# Minibinder variants against Digenea dynein light chain

Target, dynein light chain from Digenea: MVDRLAEIKCVEMPIEMQEEAVRTANEALDSYSEDYEIAAYLRQRFDKLYKPVWHCFVGRSFGGSVAYEEHHFIYFTLRKRAFMLYKWS

Starting minibinder: GPIIDIPSPKGGVVAVSMPIPDDPEINKKMARGFLKNLRRMLESVKDDPELKKNLEEIIKEVEAIVNQ

Structure prediction before any mutation:
Amino acid sequence: MVDRLAEIKCVEMPIEMQEEAVRTANEALDSYSEDYEIAAYLRQRFDKLYKPVWHCFVGRSFGGSVAYEEHHFIYFTLRKRAFMLYKWS
Amino acid sequence: GPIIDIPSPKGGVVAVSMPIPDDPEINKKMARGFLKNLRRMLESVKDDPELKKNLEEIIKEVEAIVNQ
């Protein structure tokens, strides 16, 4: 069973950046157990790789409406967590 | 920028991360932008009382940054 495969639910983001989001989420889940630590890891990584300002929400199951910078939004599930990662300032 | 709507399943609680810049005026500007999105999310999920309460708590924290 491959539980490290993400299900991308909604996306407006270049494919290489999507791959980085999933890779980074897997790293965070391997390193941290608390959702706030996982969210911080993704946000800090993306600020470094793709210039600030990034926001990351992590939870069991959630939704909502946000504004984002064009081509910088992804919402996916991985290992029973939902991730929303987007650029906005 | 564009706005996206993610359907909210029930029973959500979220953790969120945003940077806290050292410059107070930059911090307030970023907090105002984030606050707009938090309020947008709150309005879009009012049929999920657990997430609504969670977002209200986050909003209070961000409002404190704007008002300091």
């Amino acid at each position: 069973m491959v539980d490290r495969l993400a299900e991308i639910k909604c996306v407006e983001m270049p494919i290489e950046m999507q791959e980085e989001a999933v890779r980074t989420a897997n790293e965070a889940l391997d390193s941290y157990s608390e959702d706030y630590e996982i969210a911080a890891y993704l946000r800090q990584r993306f600020d470094k790789l793709y210039k600030p300002v990034w926001h990351c929400f992590v939870g069991r199951s959630f939704g909502g409406s946000v504004a984002y910078e064009e081509h910088h939004f992804i919402y996916f599930t991985l290992r029973k967590r939902a991730f929303m990662l987007y650029k906005w300032s | 920028g564009p706005i996206i709507d993610i359907p909210s399943p029930k029973g959500g609680v979220v953790a969120v991360s945003m940077p806290i810049p050292d410059d107070p005026e930059i911090n307030k500007k970023m907090a105002r932008g984030f606050l707009k999105n938090l309020r947008r999310m709150l309005e879009s999920v009012k049929d999920d009382p657990e997430l609504k309460k969670n977002l209200e708590e986050i909003i209070k924290e961000v409002e404190a940054i704007v008002n300091q």

All structures and changes in binding described here came from prediction, not experiment.

## 1. K10L and N54T

The starting design was the first template, meaning the best design so far. Neither its loop residue Lys10 nor Asn54, in the second helix, touched the target steadily. With both replaced, the modelled interface deteriorated. The new residues made no steady contact either, and binder Ser44 lost its contacts with target Gly64 and Ser65, suggesting an indirect effect.

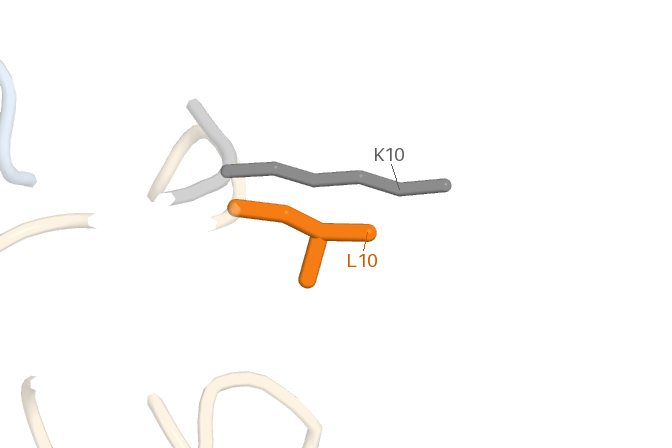
K10L, with the old side chain gray and the new one orange; target residues, blue in these close-ups, are too distant to appear here. These views use one predicted model apiece and draw its polar contacts as dashes; the description keeps to bonds found in a majority of the models.

## 2. I4L and A15S

Ile4, on the binder's first strand, packed against target Cys10, Tyr68 and Phe73 and paired backbones with Val66. Ala15, on the second strand, met target Asp35 and Tyr36 and paired with Val58. The modelled interface deteriorated sharply, leaving no reliable pose. Leucine favors strands less than isoleucine does, which may have mattered, though neither substitution was isolated.

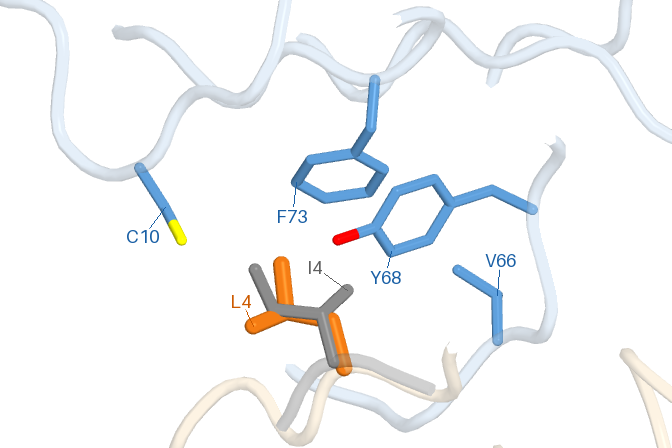
I4L beside target Cys10, Val66, Tyr68 and Phe73.

## 3. F34H and S44N

Both positions lay in the binder's first helix. Phe34 rested on target His55 and Phe57, while Ser44 touched Gly64 and hydrogen-bonded to the Ser65 backbone. A large deterioration of the modelled interface followed, and the binder's placement became uncertain. Histidine may have covered the target's rings poorly, or asparagine may have crowded its backbone.

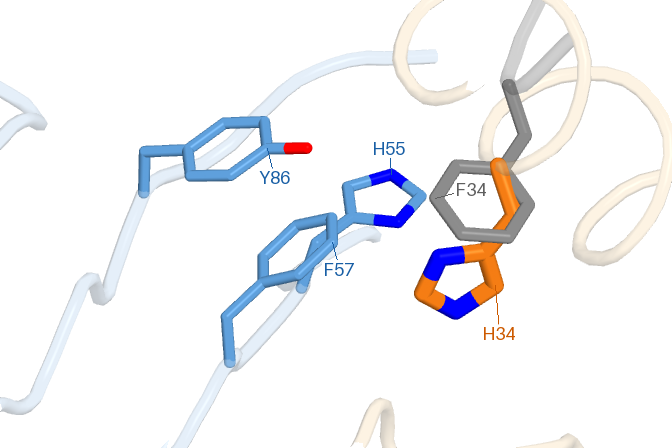
F34H near target His55, Phe57 and Tyr86.

## 4. D5T and G11I

Asp5, on the first strand, hydrogen-bonded to target Ser65, and loop residue Gly11 grazed target Arg60 and Ser61. The modelled interface deteriorated severely, with no dependable binding pose. Threonine may not have reproduced the hydrogen bond, or the loop may have needed glycine's conformational freedom.

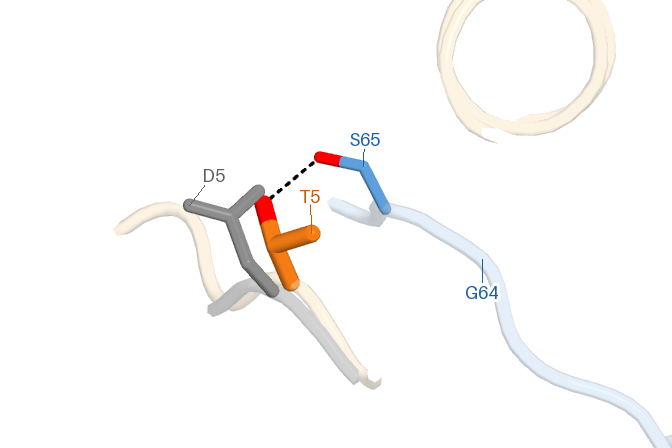
D5T with target Gly64 and Ser65.

## 5. I6R and F34I

First-strand Ile6 sat among target Cys10, Gly63, Phe73, Tyr75 and Met84 and paired backbones with Gly64. Phe34 lay against target His55 and Phe57. This variant's modelled interface deteriorated greatly, and it could not be placed with confidence. Burying a charge in a largely nonpolar pocket was probably costly, although the loss of the Phe34 ring may also have contributed.

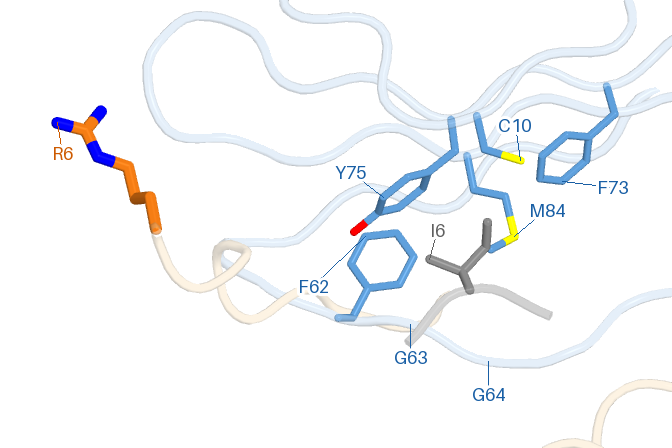
I6R overlaid on the template's pose, among target Cys10, Phe73, Tyr75 and Met84.

## 6. M30Y and G33N

In the first helix, Met30 packed on target Val53, and the Gly33 backbone hydrogen-bonded to target Trp88. The modelled interface improved, and this variant became the template. Tyr30 stayed on Val53, while Asn33 touched the target's terminal Ser89 and hydrogen-bonded to its backbone. The gain could have come from a broader cover over Val53, or from replacing a flexible helical glycine with a residue able to reach the target.

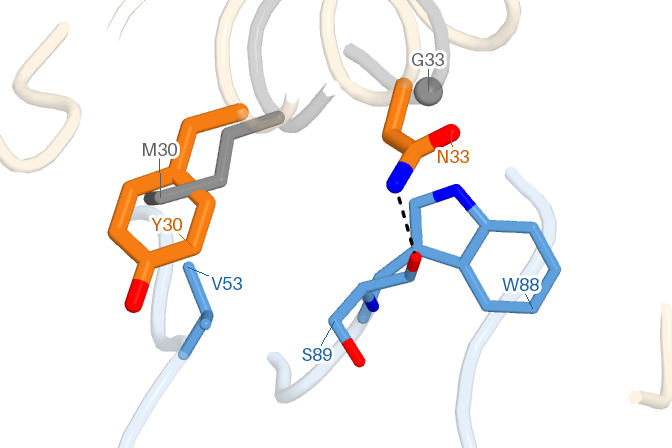
M30Y and G33N with target Val53, Trp88 and Ser89.

## 7. V14L and A15S

Second-strand Val14 packed against target Phe57 and Phe62, while Ala15 touched target Asp35 and Tyr36 and paired with Val58. Together the substitutions made the modelled interface deteriorate markedly. Both new residues kept those partners. Elsewhere, binder Ile4 gained a backbone hydrogen bond to target Ser65, and Ile6 lost target Met84. These shifts did little to explain so large a drop.

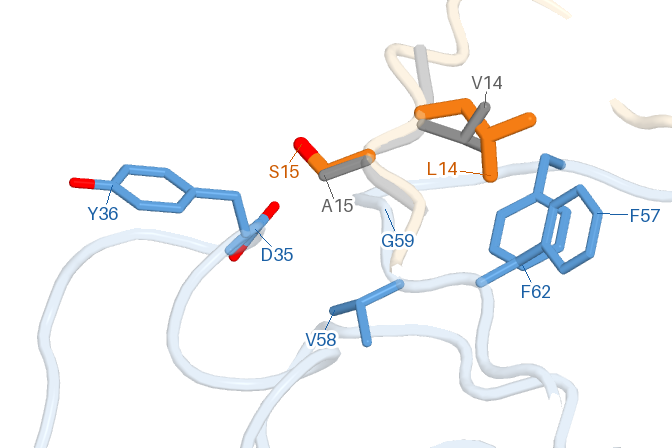
V14L and A15S near target Asp35, Tyr36, Phe57 and Phe62.

## 8. R40Y and L51M

Arg40, in the first helix, lay across target Ser65 and Val66, and Leu51, in the second, touched target Phe62. Here the modelled interface deteriorated. Met51 kept Phe62, but Tyr40 retained only Ser65. A rigid ring may have followed the target strand less well than arginine did, though the methionine could share responsibility.

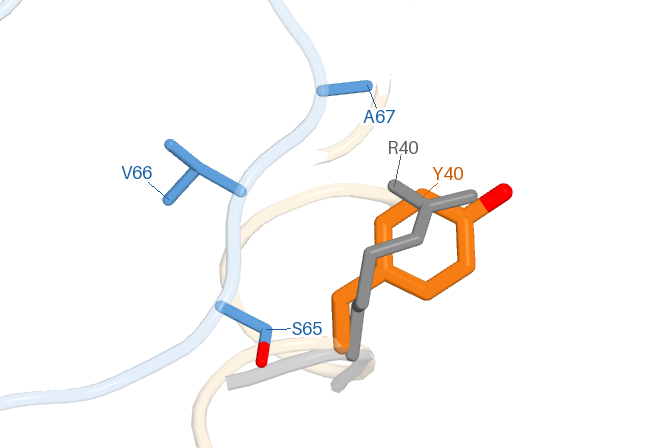
R40Y alongside target Ser65, Val66 and Ala67.

## 9. V16I and R40K

Second-strand Val16 rested on target Phe57, and Arg40 on target Ser65 and Val66. The result was a steep deterioration of the modelled interface. Ile16 and Lys40 kept the same partners, so the contacts offered no explanation. Isoleucine's extra bulk or the loss of arginine's flat guanidinium group may have upset a close fit.

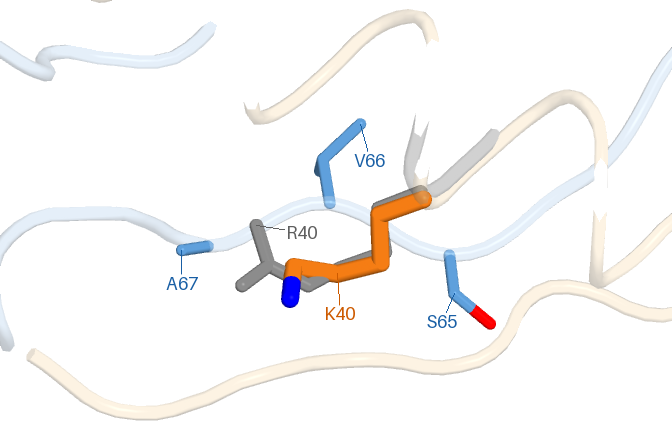
R40K next to target Ser65, Val66 and Ala67.

## 10. P9E and V13K

In the loop between the binder's strands, Pro9 packed on target Ser61 and Phe62, and Val13 formed a backbone hydrogen bond with target Arg60. With this pair the modelled interface improved, giving a new template. Glu9 only brushed Ser61, and Lys13 lightly touched target Val58, Gly59 and Arg60. Binder Met41 gained target Met84, while Ile6, Ser8 and Leu51 lost target Cys10, Gly63 and Phe62, respectively. The contacts did not account for the gain, but charged residues may have suited a partly exposed loop.

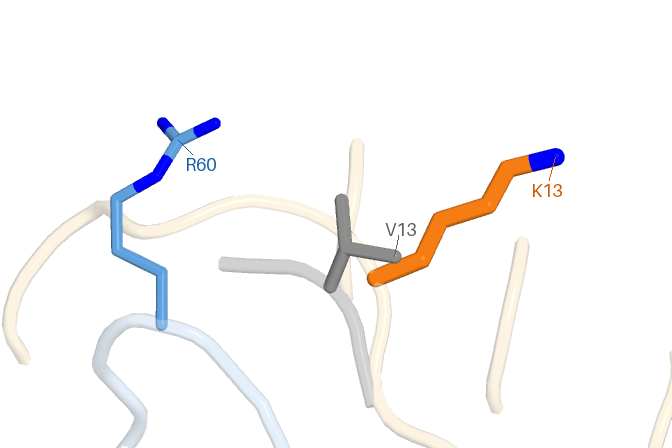
V13K beside target Arg60.

## 11. S17H and L55F

Second-strand Ser17 fitted against target Ala39, Ala40 and Arg43, hydrogen-bonded to Arg43 and paired backbones with Cys56. Leu55, in the second helix, skimmed target Phe57. The modelled interface deteriorated, even though Phe55 now packed on Phe57. His17 kept the Arg43 hydrogen bond but lost the packing on that residue and the Cys56 pairing, suggesting that its bulk displaced the strand. Binder Glu9 and Met41 gained contacts, while Ile6 and Ser44 lost some.

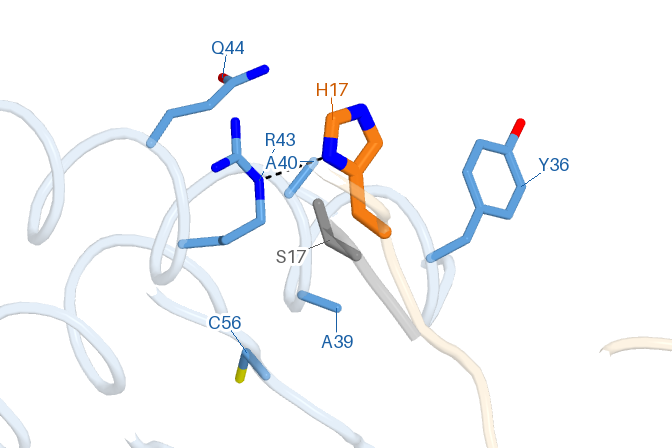
S17H among target Ala39, Ala40, Arg43 and Cys56.

## 12. S8L and N37W

Loop residue Ser8 lay just within reach of target Gly63. Asn37, in the first helix, touched target Val66 and Ala67 and hydrogen-bonded to Tyr86 and the Ala67 backbone. The modelled interface deteriorated drastically, and no credible pose emerged. Tryptophan probably could not fit a site where a compact amide had made hydrogen bonds, though Leu8 was not tested separately.

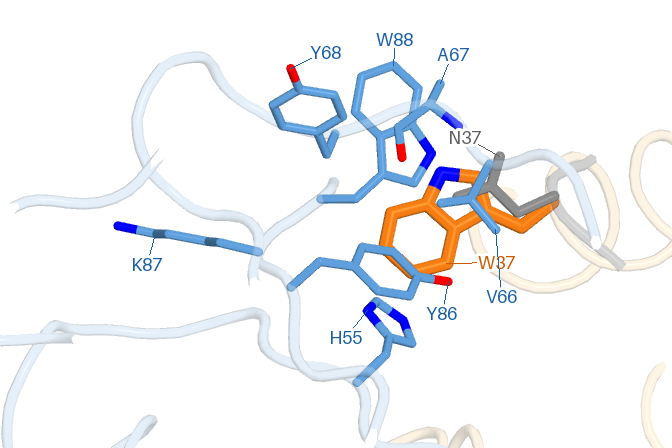
N37W superimposed on the template's pose, near target Val66, Ala67, Tyr86 and Trp88.

## 13. I4W and F34L

Ile4 packed on target Tyr68 and Phe73 and paired with Val66, while Phe34 covered target His55 and Phe57. Replacing both brought a large deterioration in the modelled interface. All those contacts survived, Trp4 also reached target Cys10, and binder Leu51 regained target Phe62. The fit at either position may therefore have depended on shape in ways the contacts did not reveal.

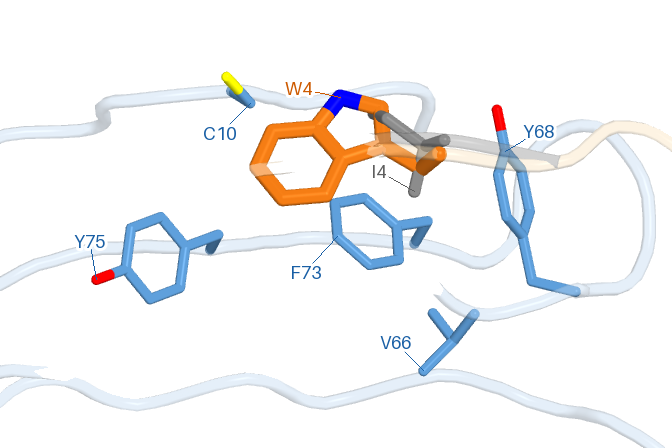
I4W against target Cys10, Tyr68, Phe73 and Tyr75.

## 14. A15S and N33E

Ala15 touched target Asp35 and Tyr36 and paired with Val58. Asn33 packed on target Ser89 and hydrogen-bonded to its backbone and to Trp88. The modelled interface improved, and both substitutions entered the template. Ser15 preserved alanine's contacts, Glu33 kept only the packing on Ser89, and binder Leu51 returned to target Phe62. The hydrogen bonds at position 33 thus seemed dispensable, and glutamate's greater helix propensity may have helped. Because A15S was tolerated here, I4L and V14L became the likelier causes of the losses in variants 2 and 7.

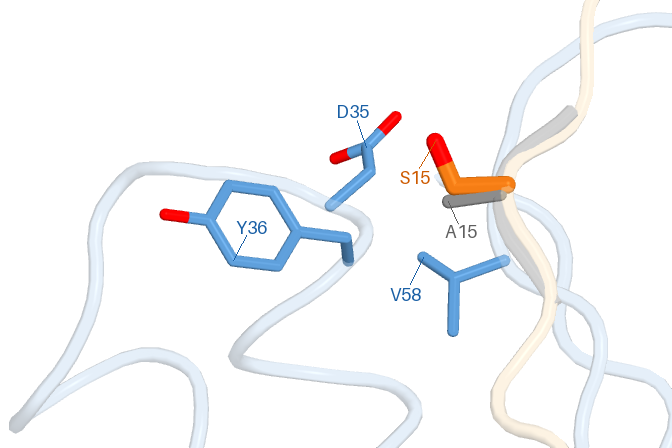
A15S with target Asp35, Tyr36 and Val58.

## 15. S17Y and P19W

Ser17 sat against target Ala39, Ala40 and Arg43, with hydrogen bonds to Arg43 and Cys56. Pro19, in the following loop, packed on target Arg43 and Val53. The modelled interface deteriorated heavily, and the pose became unreliable. The large rings probably overfilled this region, consistent with the earlier result for His17.

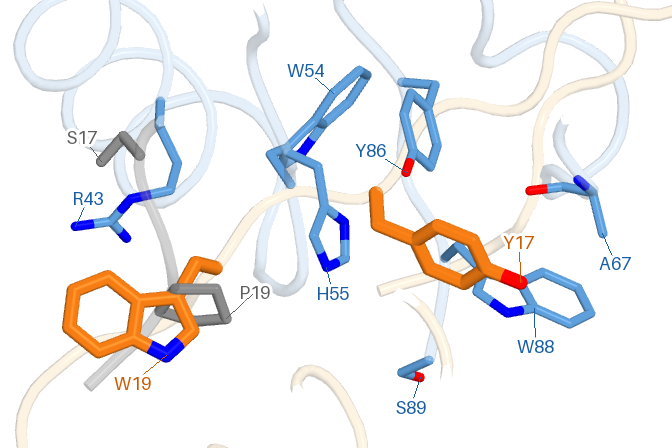
S17Y and P19W laid onto the template's pose, near target Arg43, Trp54, His55 and Trp88.

## 16. P2W and I4S

Pro2, near the binder's N-terminus, touched target Tyr68 and Glu70 and formed a backbone hydrogen bond with Tyr68. Ile4 packed on target Cys10, Tyr68 and Phe73 and paired with Val66. For this variant the modelled interface deteriorated substantially, with no trustworthy placement. Serine likely left a nonpolar site underfilled, and removing proline may have loosened the chain's end.

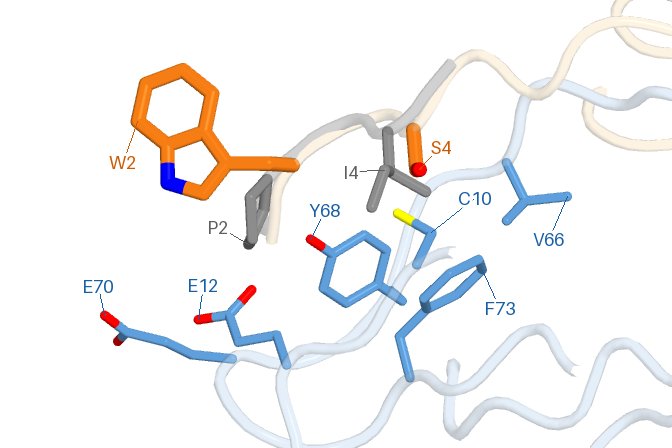
P2W and I4S near target Cys10, Tyr68, Glu70 and Phe73.

## 17. F34I and R40Q

Phe34 spanned target His55 and Phe57, and Arg40 spanned target Ser65 and Val66. The modelled interface deteriorated by a wide margin. Ile34 lost Phe57, while Gln40 lost Val66 but gained a hydrogen bond to the Ser65 backbone. That bond apparently did not make up for the shorter side chains' reduced packing.

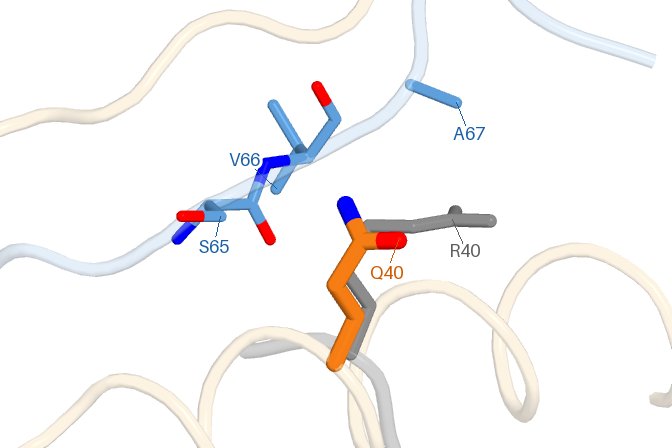
R40Q beside target Ser65, Val66 and Ala67.

## The best design and what the target favors

Variant 14 was the best overall, carrying P9E, V13K, A15S, M30Y and G33E relative to the start. Its modelled interface was confidently predicted and greatly improved over the starting design's.

Final sequence: GPIIDIPSEKGGKVSVSMPIPDDPEINKKYAREFLKNLRRMLESVKDDPELKKNLEEIIKEVEAIVNQ

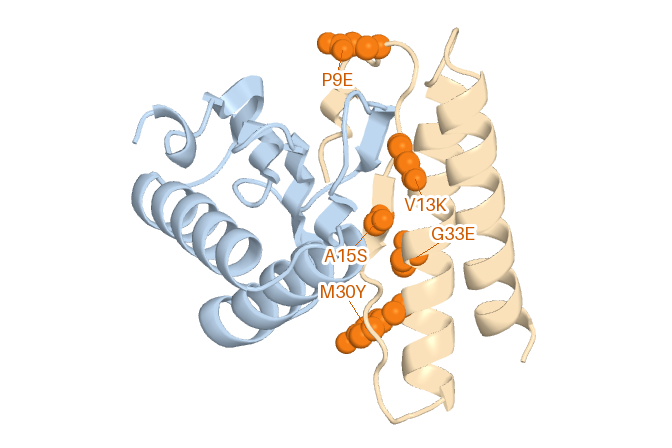
The final complex, with the target pale blue, the binder pale orange and side chains that differ from the start shown as orange spheres.

The predictions favor two binder strands paired with the target's backbone, one along Gly64 and Val66 and the other along Cys56 and Val58, with a helix packing alongside. Substitutions always came in pairs, so preferences at single positions remain inferences.

On the binder's first strand, they favor isoleucines at 4 and 6 against the nonpolar patch around target Cys10 and Phe73, with Pro2 and Asp5 retained. On the second, they favor valines at 14 and 16 against target Phe57, and small residues at 15 and 17 facing the target helix, followed by Pro19. In the first helix, the preferred residues are aromatic Phe34 over target His55 and Phe57, compact Asn37 for hydrogen bonding, and Arg40 along target Ser65 and Val66, with Met41 and Ser44 continuing that contact.

The predicted gains came mostly from the periphery: charged residues at binder positions 9 and 13, tyrosine at 30, and asparagine or glutamate in place of Gly33. The models argue against charge at 6, bulky rings at 17 or 37, and even conservative substitutions at 4, 14, 16, 34 and 40, which repeatedly accompanied large predicted losses despite often preserving the same contacts.